The starting design is a 68-residue minibinder modelled against the bacterial small ribosomal subunit protein bS6.

Target: MQIGGSLRRYQAVLILDPDLEDKALEDFQAGFHKLLKKGKAVNVKELQADVRDMAHSIKKHPRTRFWRVAFDAEPDLIAKLKEEIRHDERLLRQMYLSVAPGQEEESSQEEKNG

Starting design: PEAFLAAAGLTLDEFIELAQRFPDYYFEVDGEFRSADEIDYSALSEEQLATLLEFFLYLEEERRRARQ

The predicted pose of the binder on its target:
Amino acid sequence: MQIGGSLRRYQAVLILDPDLEDKALEDFQAGFHKLLKKGKAVNVKELQADVRDMAHSIKKHPRTRFWRVAFDAEPDLIAKLKEEIRHDERLLRQMYLSVAPGQEEESSQEEKNG
Amino acid sequence: PEAFLAAAGLTLDEFIELAQRFPDYYFEVDGEFRSADEIDYSALSEEQLATLLEFFLYLEEERRRARQ
Repeated sequence: MQIGGSLRRYQAVLILDPDLEDKALEDFQAGFHKLLKKGKAVNVKELQADVRDMAHSIKKHPRTRFWRVAFDAEPDLIAKLKEEIRHDERLLRQMYLSVAPGQEEESSQEEKNG
Repeated sequence: PEAFLAAAGLTLDEFIELAQRFPDYYFEVDGEFRSADEIDYSALSEEQLATLLEFFLYLEEERRRARQ
């Protein structure tokens, strides 16, 4: 009942408009961080923020901008995040995932005690 | 669902094989988190399939780089 009784580690995989101007991208990202804070998410870490061309494997797949953020939160936050941003014009797709213990996060690995 | 994958150059079986390379990930589908083995791929919307495909391809690329 106290702290962190049900926090789980999640990642948001947000696929954004690849042609966003820097300001629009920054505004979206700041808004998402604000939603995380409002939902009491902690240990927030940006894992990926780049534009990818998916043509190698899918021939005609368009360019996409991936933004991936890891955070600890109560499971209820996932549905709230999803609803809050689902109509944003800057967002093309969103997906949320949970990772089994031992999964690597590229940006800062460290406790490899597995 | 198969029509989307075919446009991307994949059969459904190929997509499932790709997804099964990532058993440690649980993906939110219709409010529930499911592993690659738990997802009913034939029931996914085209939007869900597209999102999963893009992510699985990203993960596969990362795996290949890590296997250096």

The binder's first strand pairs with an edge strand of the target, with backbone hydrogen bonds running from binder D24, Y26 and E28 to target A100, S98 and Y96. Binder Y25, F27, L52 and F55 cover a hydrophobic patch made of target V13, M95, L97 and V99, while F33, on the binder's second strand, sits by target Y10 and I78. The binder's third helix crosses the target's sheet, passing target R93, F66, Q48 and R52.

All structures and effects on binding described here come from computational prediction, not laboratory measurement. Each mutant is compared with the template, the best design up to that point, and every change is in the binder.

## Mutant 1: D24Q

D24, in the loop before the first strand, touches the target only through its backbone bond to A100. Under D24Q, the interface is predicted to become stronger, and this mutant becomes the template.

Q24 keeps that bond, rests against target Q103 and hydrogen-bonds to target E106. The pose shifts, and binder E47 forms a salt bridge with target R93. A longer, neutral amide probably suits this acidic target loop better than a carboxylate does.

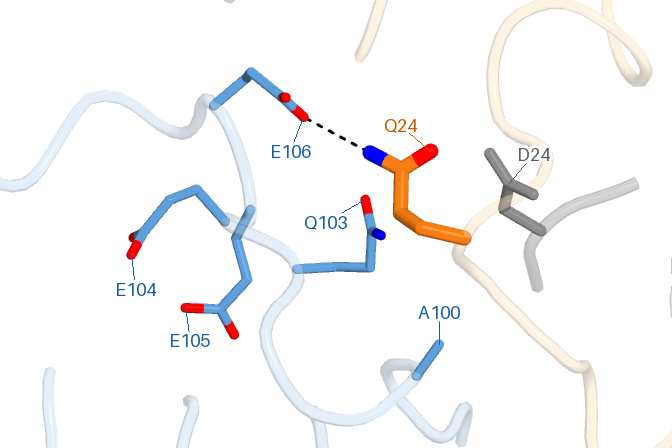
D24Q beside target A100, Q103 and E106, with the old side chain in gray, the new one in orange and target residues in blue. Here and below, any dashes link polar atoms that lie close in one sampled model; the text goes by what most predictions agree on, which may be fewer bonds.

## Mutant 2: Y25F

Y25 lies on target L97 and V99. When Y25F removes its hydroxyl, modelled binding worsens.

The ring retains both contacts, but the pose moves and binder Q24 loses its bond to target E106. The hydroxyl may help position the binder beside the acidic loop, although the contacts of residue 25 do not explain the result.

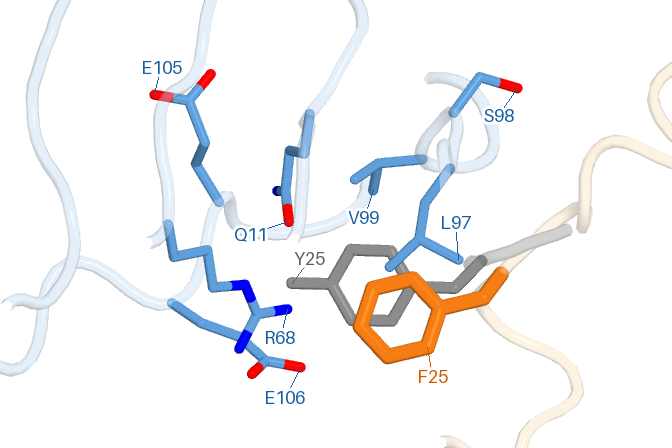
Y25F with target L97, V99 and E106.

## Mutant 3: Y25M

Y25M replaces the same ring, on target L97 and V99, with a flexible chain. Affinity is estimated to be lower than the template's.

M25 only grazes target L97 and S98. Binder F27 and F55 come away from target M95, and the bond from Q24 to target E106 is lost again. With phenylalanine also falling short, the site seems to want both ring and hydroxyl.

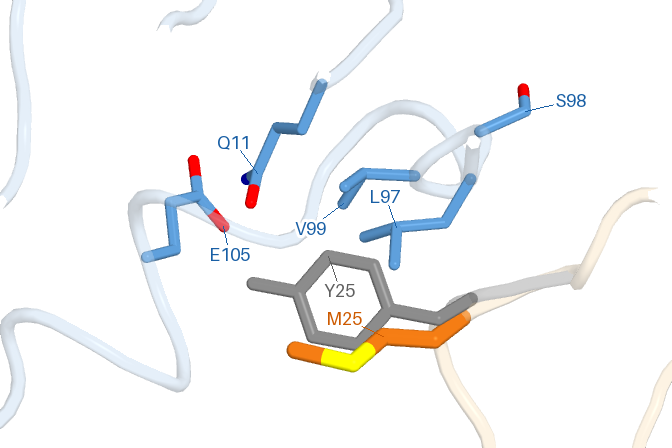
Y25M with target L97, S98 and V99.

## Mutant 4: F33Y and R65N

F33 contacts target Y10, I78, L97 and S98, whereas R65, late in the third helix, has no stable partner. Predicted affinity after F33Y and R65N is essentially unchanged, and the template stays.

Y33 keeps these contacts except target I78, and N65 remains free. The site apparently tolerates an added hydroxyl, though neither change is isolated here.

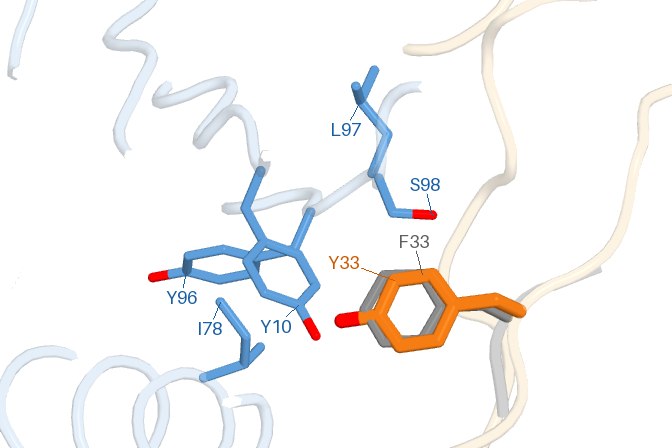
F33Y with target Y10, I78, L97 and S98.

## Mutant 5: E61I

E61, on the third helix, forms a salt bridge with target R52. Under E61I, the interface is expected to be neither stronger nor weaker.

I61 finds no lasting contact, and the bridge between binder R63 and target E106 also disappears. These charge pairs probably contribute little, as is common where water competes for them.

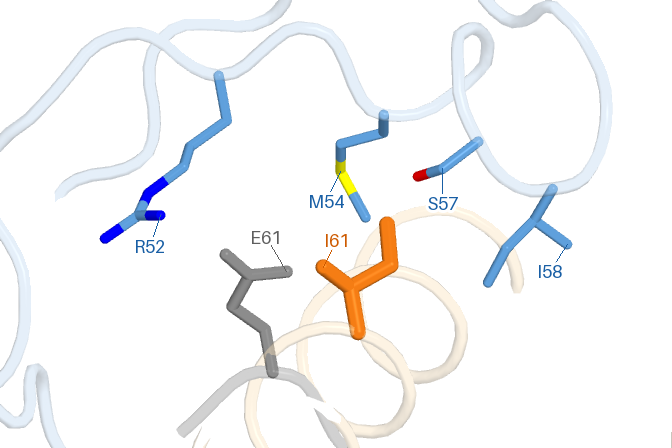
E61I near target R52 and M54.

## Mutant 6: Q24L

Q24 engages target A100, Q103 and E106. With Q24L, predicted binding worsens sharply.

L24 merely leans on target A100, and the strand pairing slips: binder Y26 now bonds to the backbone of target Y96 instead of S98. Binder Y25 leaves target V99, and F27 leaves target L97. Leucine cannot replace the amide's hydrogen bond, which may help hold the strand in register.

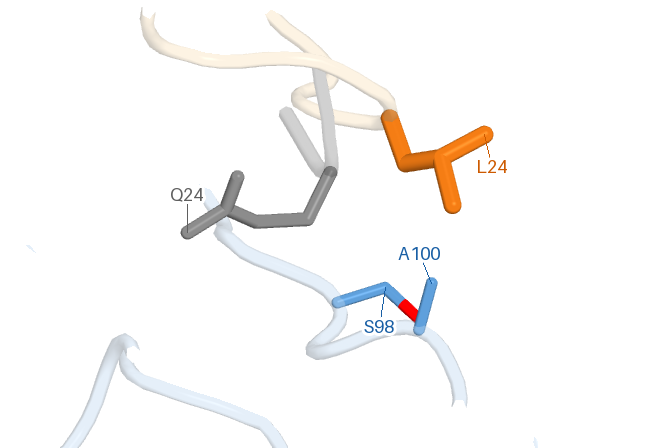
Q24L near target S98 and A100, with the old binder superimposed on the new pose.

## Mutant 7: G31P and E62R

G31, in the loop between the binder's strands, brushes target K82, and E62 lightly touches target S107 and S108. The affinity of the G31P and E62R mutant is estimated to be far below the template's.

The model cannot place this binder reliably, so there are no new contacts to interpret. Proline may distort the turn, or arginine may be repelled by nearby target R68, but the two possibilities cannot be separated.

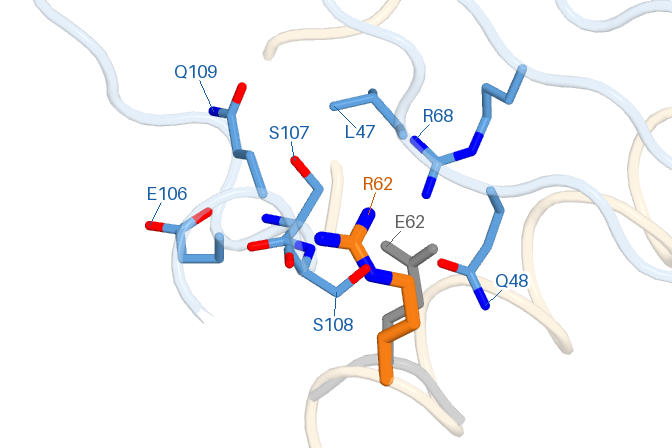
E62R near target R68, S107 and S108, with the mutant superimposed on the template's pose.

## Mutant 8: R65A

R65 makes no persistent contact with the target. Computed affinity after R65A is about the same.

A65 makes none either, which suggests that the long, charged side chain is dispensable.

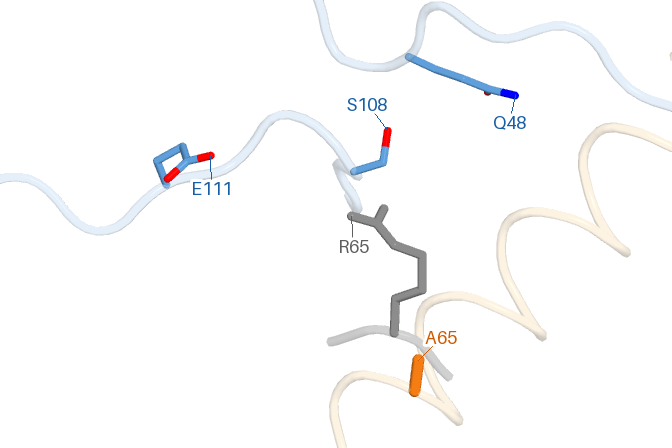
R65A with target Q48, S108 and E111.

## Mutant 9: A8K

A8, on the first helix, has no regular contact with the target. Under A8K, the interface is predicted to weaken.

K8 just reaches target H56, and binder E61 loses its bridge to target R52. Since E61I removes that bridge at no evident cost, the contacts leave this decline unexplained.

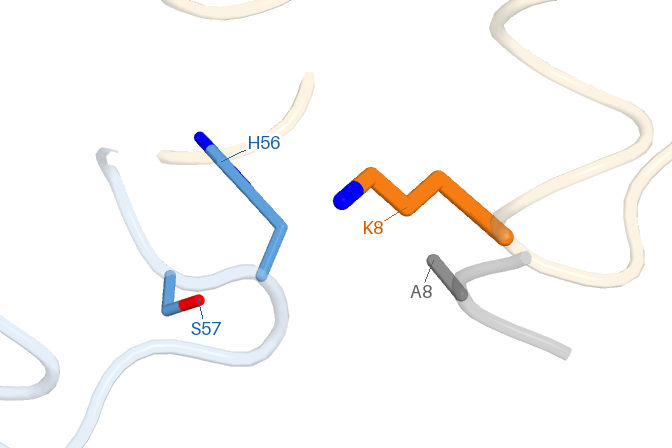
A8K near target H56 and S57.

## Mutant 10: G31A and R65H

G31 skims target K82, and R65 is unengaged. With G31A and R65H together, modelled binding worsens.

Neither new residue holds a target contact. The pose shifts, breaking the links from binder Q24 to target E106 and from binder E47 to target R93. Position 65 tolerates other replacements, and both mutants lacking G31 fare poorly, so the turn may need glycine's backbone freedom. Neither mutant tests this alone.

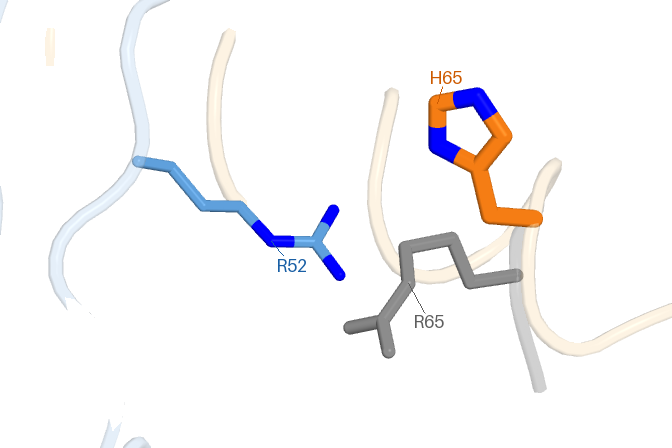
R65H near target R52, with the old binder superimposed on the new pose.

## Mutant 11: F55M and E62V

F55 sits against target V13, R68, M95 and L97, while E62 grazes target S107 and S108. The affinity of the F55M and E62V mutant is estimated to be close to the template's, and neither change is kept.

M55 still covers target V13, M95 and L97, trading R68 for Y96, and V62 settles against target E106, S107 and S108. Methionine plausibly preserves the hydrophobic cover, although a gain at one position could mask a loss at the other.

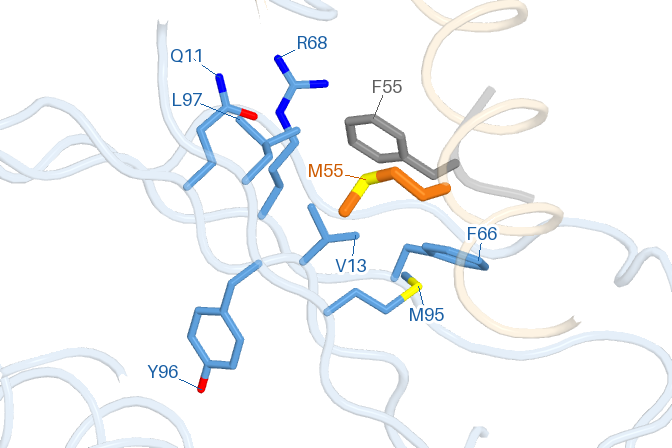
F55M with target V13, R68, M95, Y96 and L97.

## Mutant 12: F27H

F27, in the paired strand, rests on target M95 and L97. Predicted affinity after F27H is reduced.

H27 retains only target L97, and binder F55 loses touch with target R68. The smaller, more polar ring is probably a poor match for this hydrophobic patch.

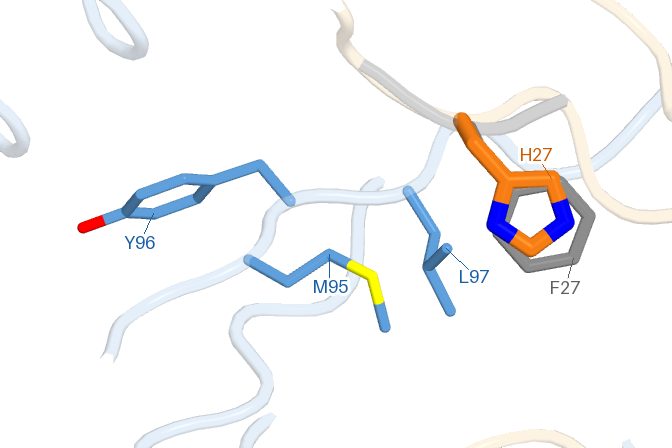
F27H with target M95, Y96 and L97.

## Mutant 13: E62Y

E62 makes only glancing contact with target S107 and S108. Under E62Y, the modelled interface is about as strong as before.

Y62 lies against target E106 and S107, while binder E47 loses its bridge to target R93. Extra contact with this probably mobile target segment does not seem sufficient by itself.

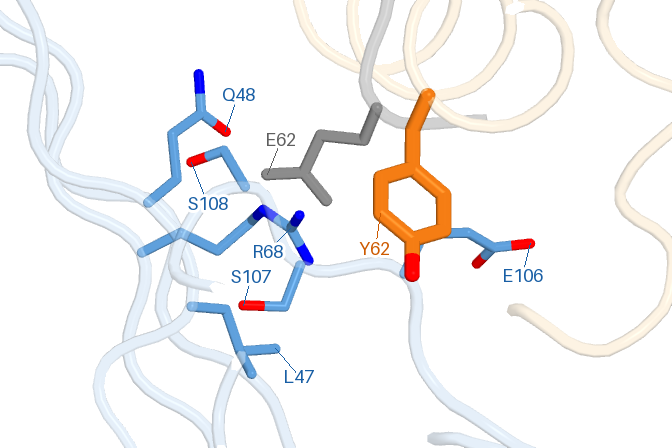
E62Y with target E106, S107 and S108.

## Mutant 14: Y58N

Y58, on the third helix, lies against target Q48 and R52 and hydrogen-bonds to the former. With Y58N, predicted binding improves, and the mutant becomes the template.

N58 hydrogen-bonds to both of those target residues and touches target F66. Binder T51 and E54 make polar links to target R93, and E62 replaces E61 as the partner of target R52. A compact amide likely fits this polar spot better than a bulky ring, letting the helix settle.

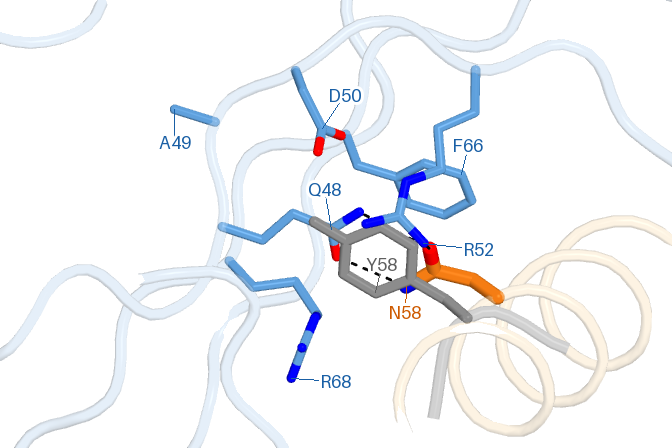
Y58N with target Q48, R52 and F66.

## Mutant 15: F33H

F33 packs against target Y10, I78, L97 and S98. The F33H mutant's affinity is estimated to be much lower than the template's.

H33 exchanges all that packing for a hydrogen bond to target S98, and binder E28 loses its backbone bond to target Y96. Given that tyrosine appears tolerated, the site probably needs a larger, more hydrophobic ring, which may also support the strand pairing.

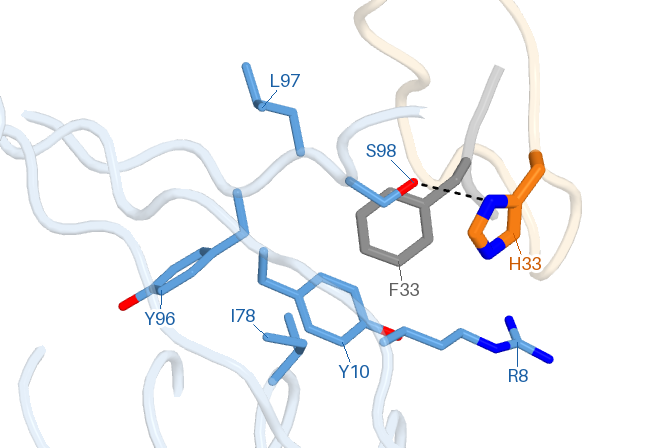
F33H with target Y10, I78, Y96, L97 and S98.

## Mutant 16: E54A and E62M

Binder E54 touches target M54 and forms a salt bridge with target R93. Binder E62 now touches target S108 and pairs with target R52, but also lies near the like charge of target D50. Predicted affinity after E54A and E62M is improved, and both changes are kept.

A54 sits against target F66, and M62 lies along target S107 and S108. Binder T51 now packs against target R93 instead of hydrogen-bonding to it. Closer nonpolar packing and relief from repulsion may outweigh the lost bridges. Neither change can be credited alone, especially as the earlier mutants carrying valine or tyrosine at 62 show no gain.

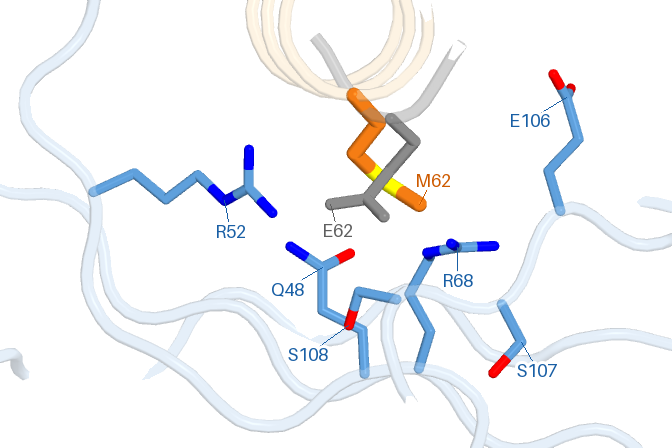
E62M with target R52, S107 and S108.

## What the target favors

The best design overall is mutant 16, carrying D24Q, E54A, Y58N and E62M. It is predicted to bind far better than the starting design, and its interface is modelled with confidence.

Final design: PEAFLAAAGLTLDEFIELAQRFPQYYFEVDGEFRSADEIDYSALSEEQLATLLAFFLNLEEMRRRARQ

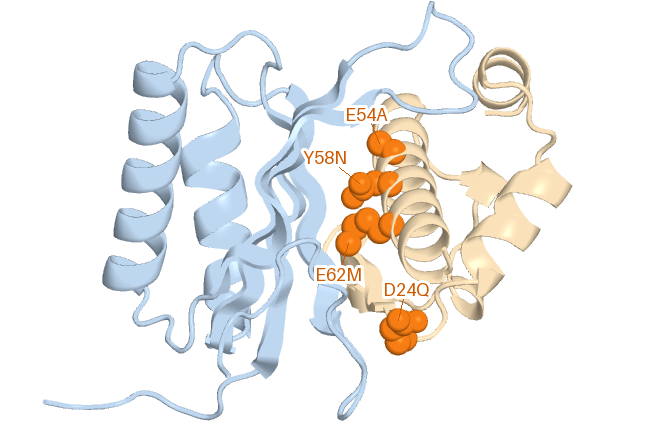
The final complex, with the target in pale blue, the binder in pale orange and side chains that differ from the start as orange spheres.

The predictions favor a binder strand paired with target Y96, S98 and A100, backed by large hydrophobic side chains. On the binder, this means tyrosine at 25, phenylalanine at 27, phenylalanine or possibly tyrosine at 33, and phenylalanine or possibly methionine at 55. Together these cover target Y10, V13, M95, L97 and V99.

At the polar margins, the models prefer neutral amides: binder Q24 reaching target E106, and binder N58 bonding to target Q48 and R52. Alanine at binder position 54 and methionine at 62 are favored as a pair, while the charges at 61 and 65 appear dispensable.

The predictions argue against histidine at binder positions 27 and 33, leucine at 24, phenylalanine or methionine at 25, and lysine at 8. Less certainly, they also argue against replacing the binder's G31.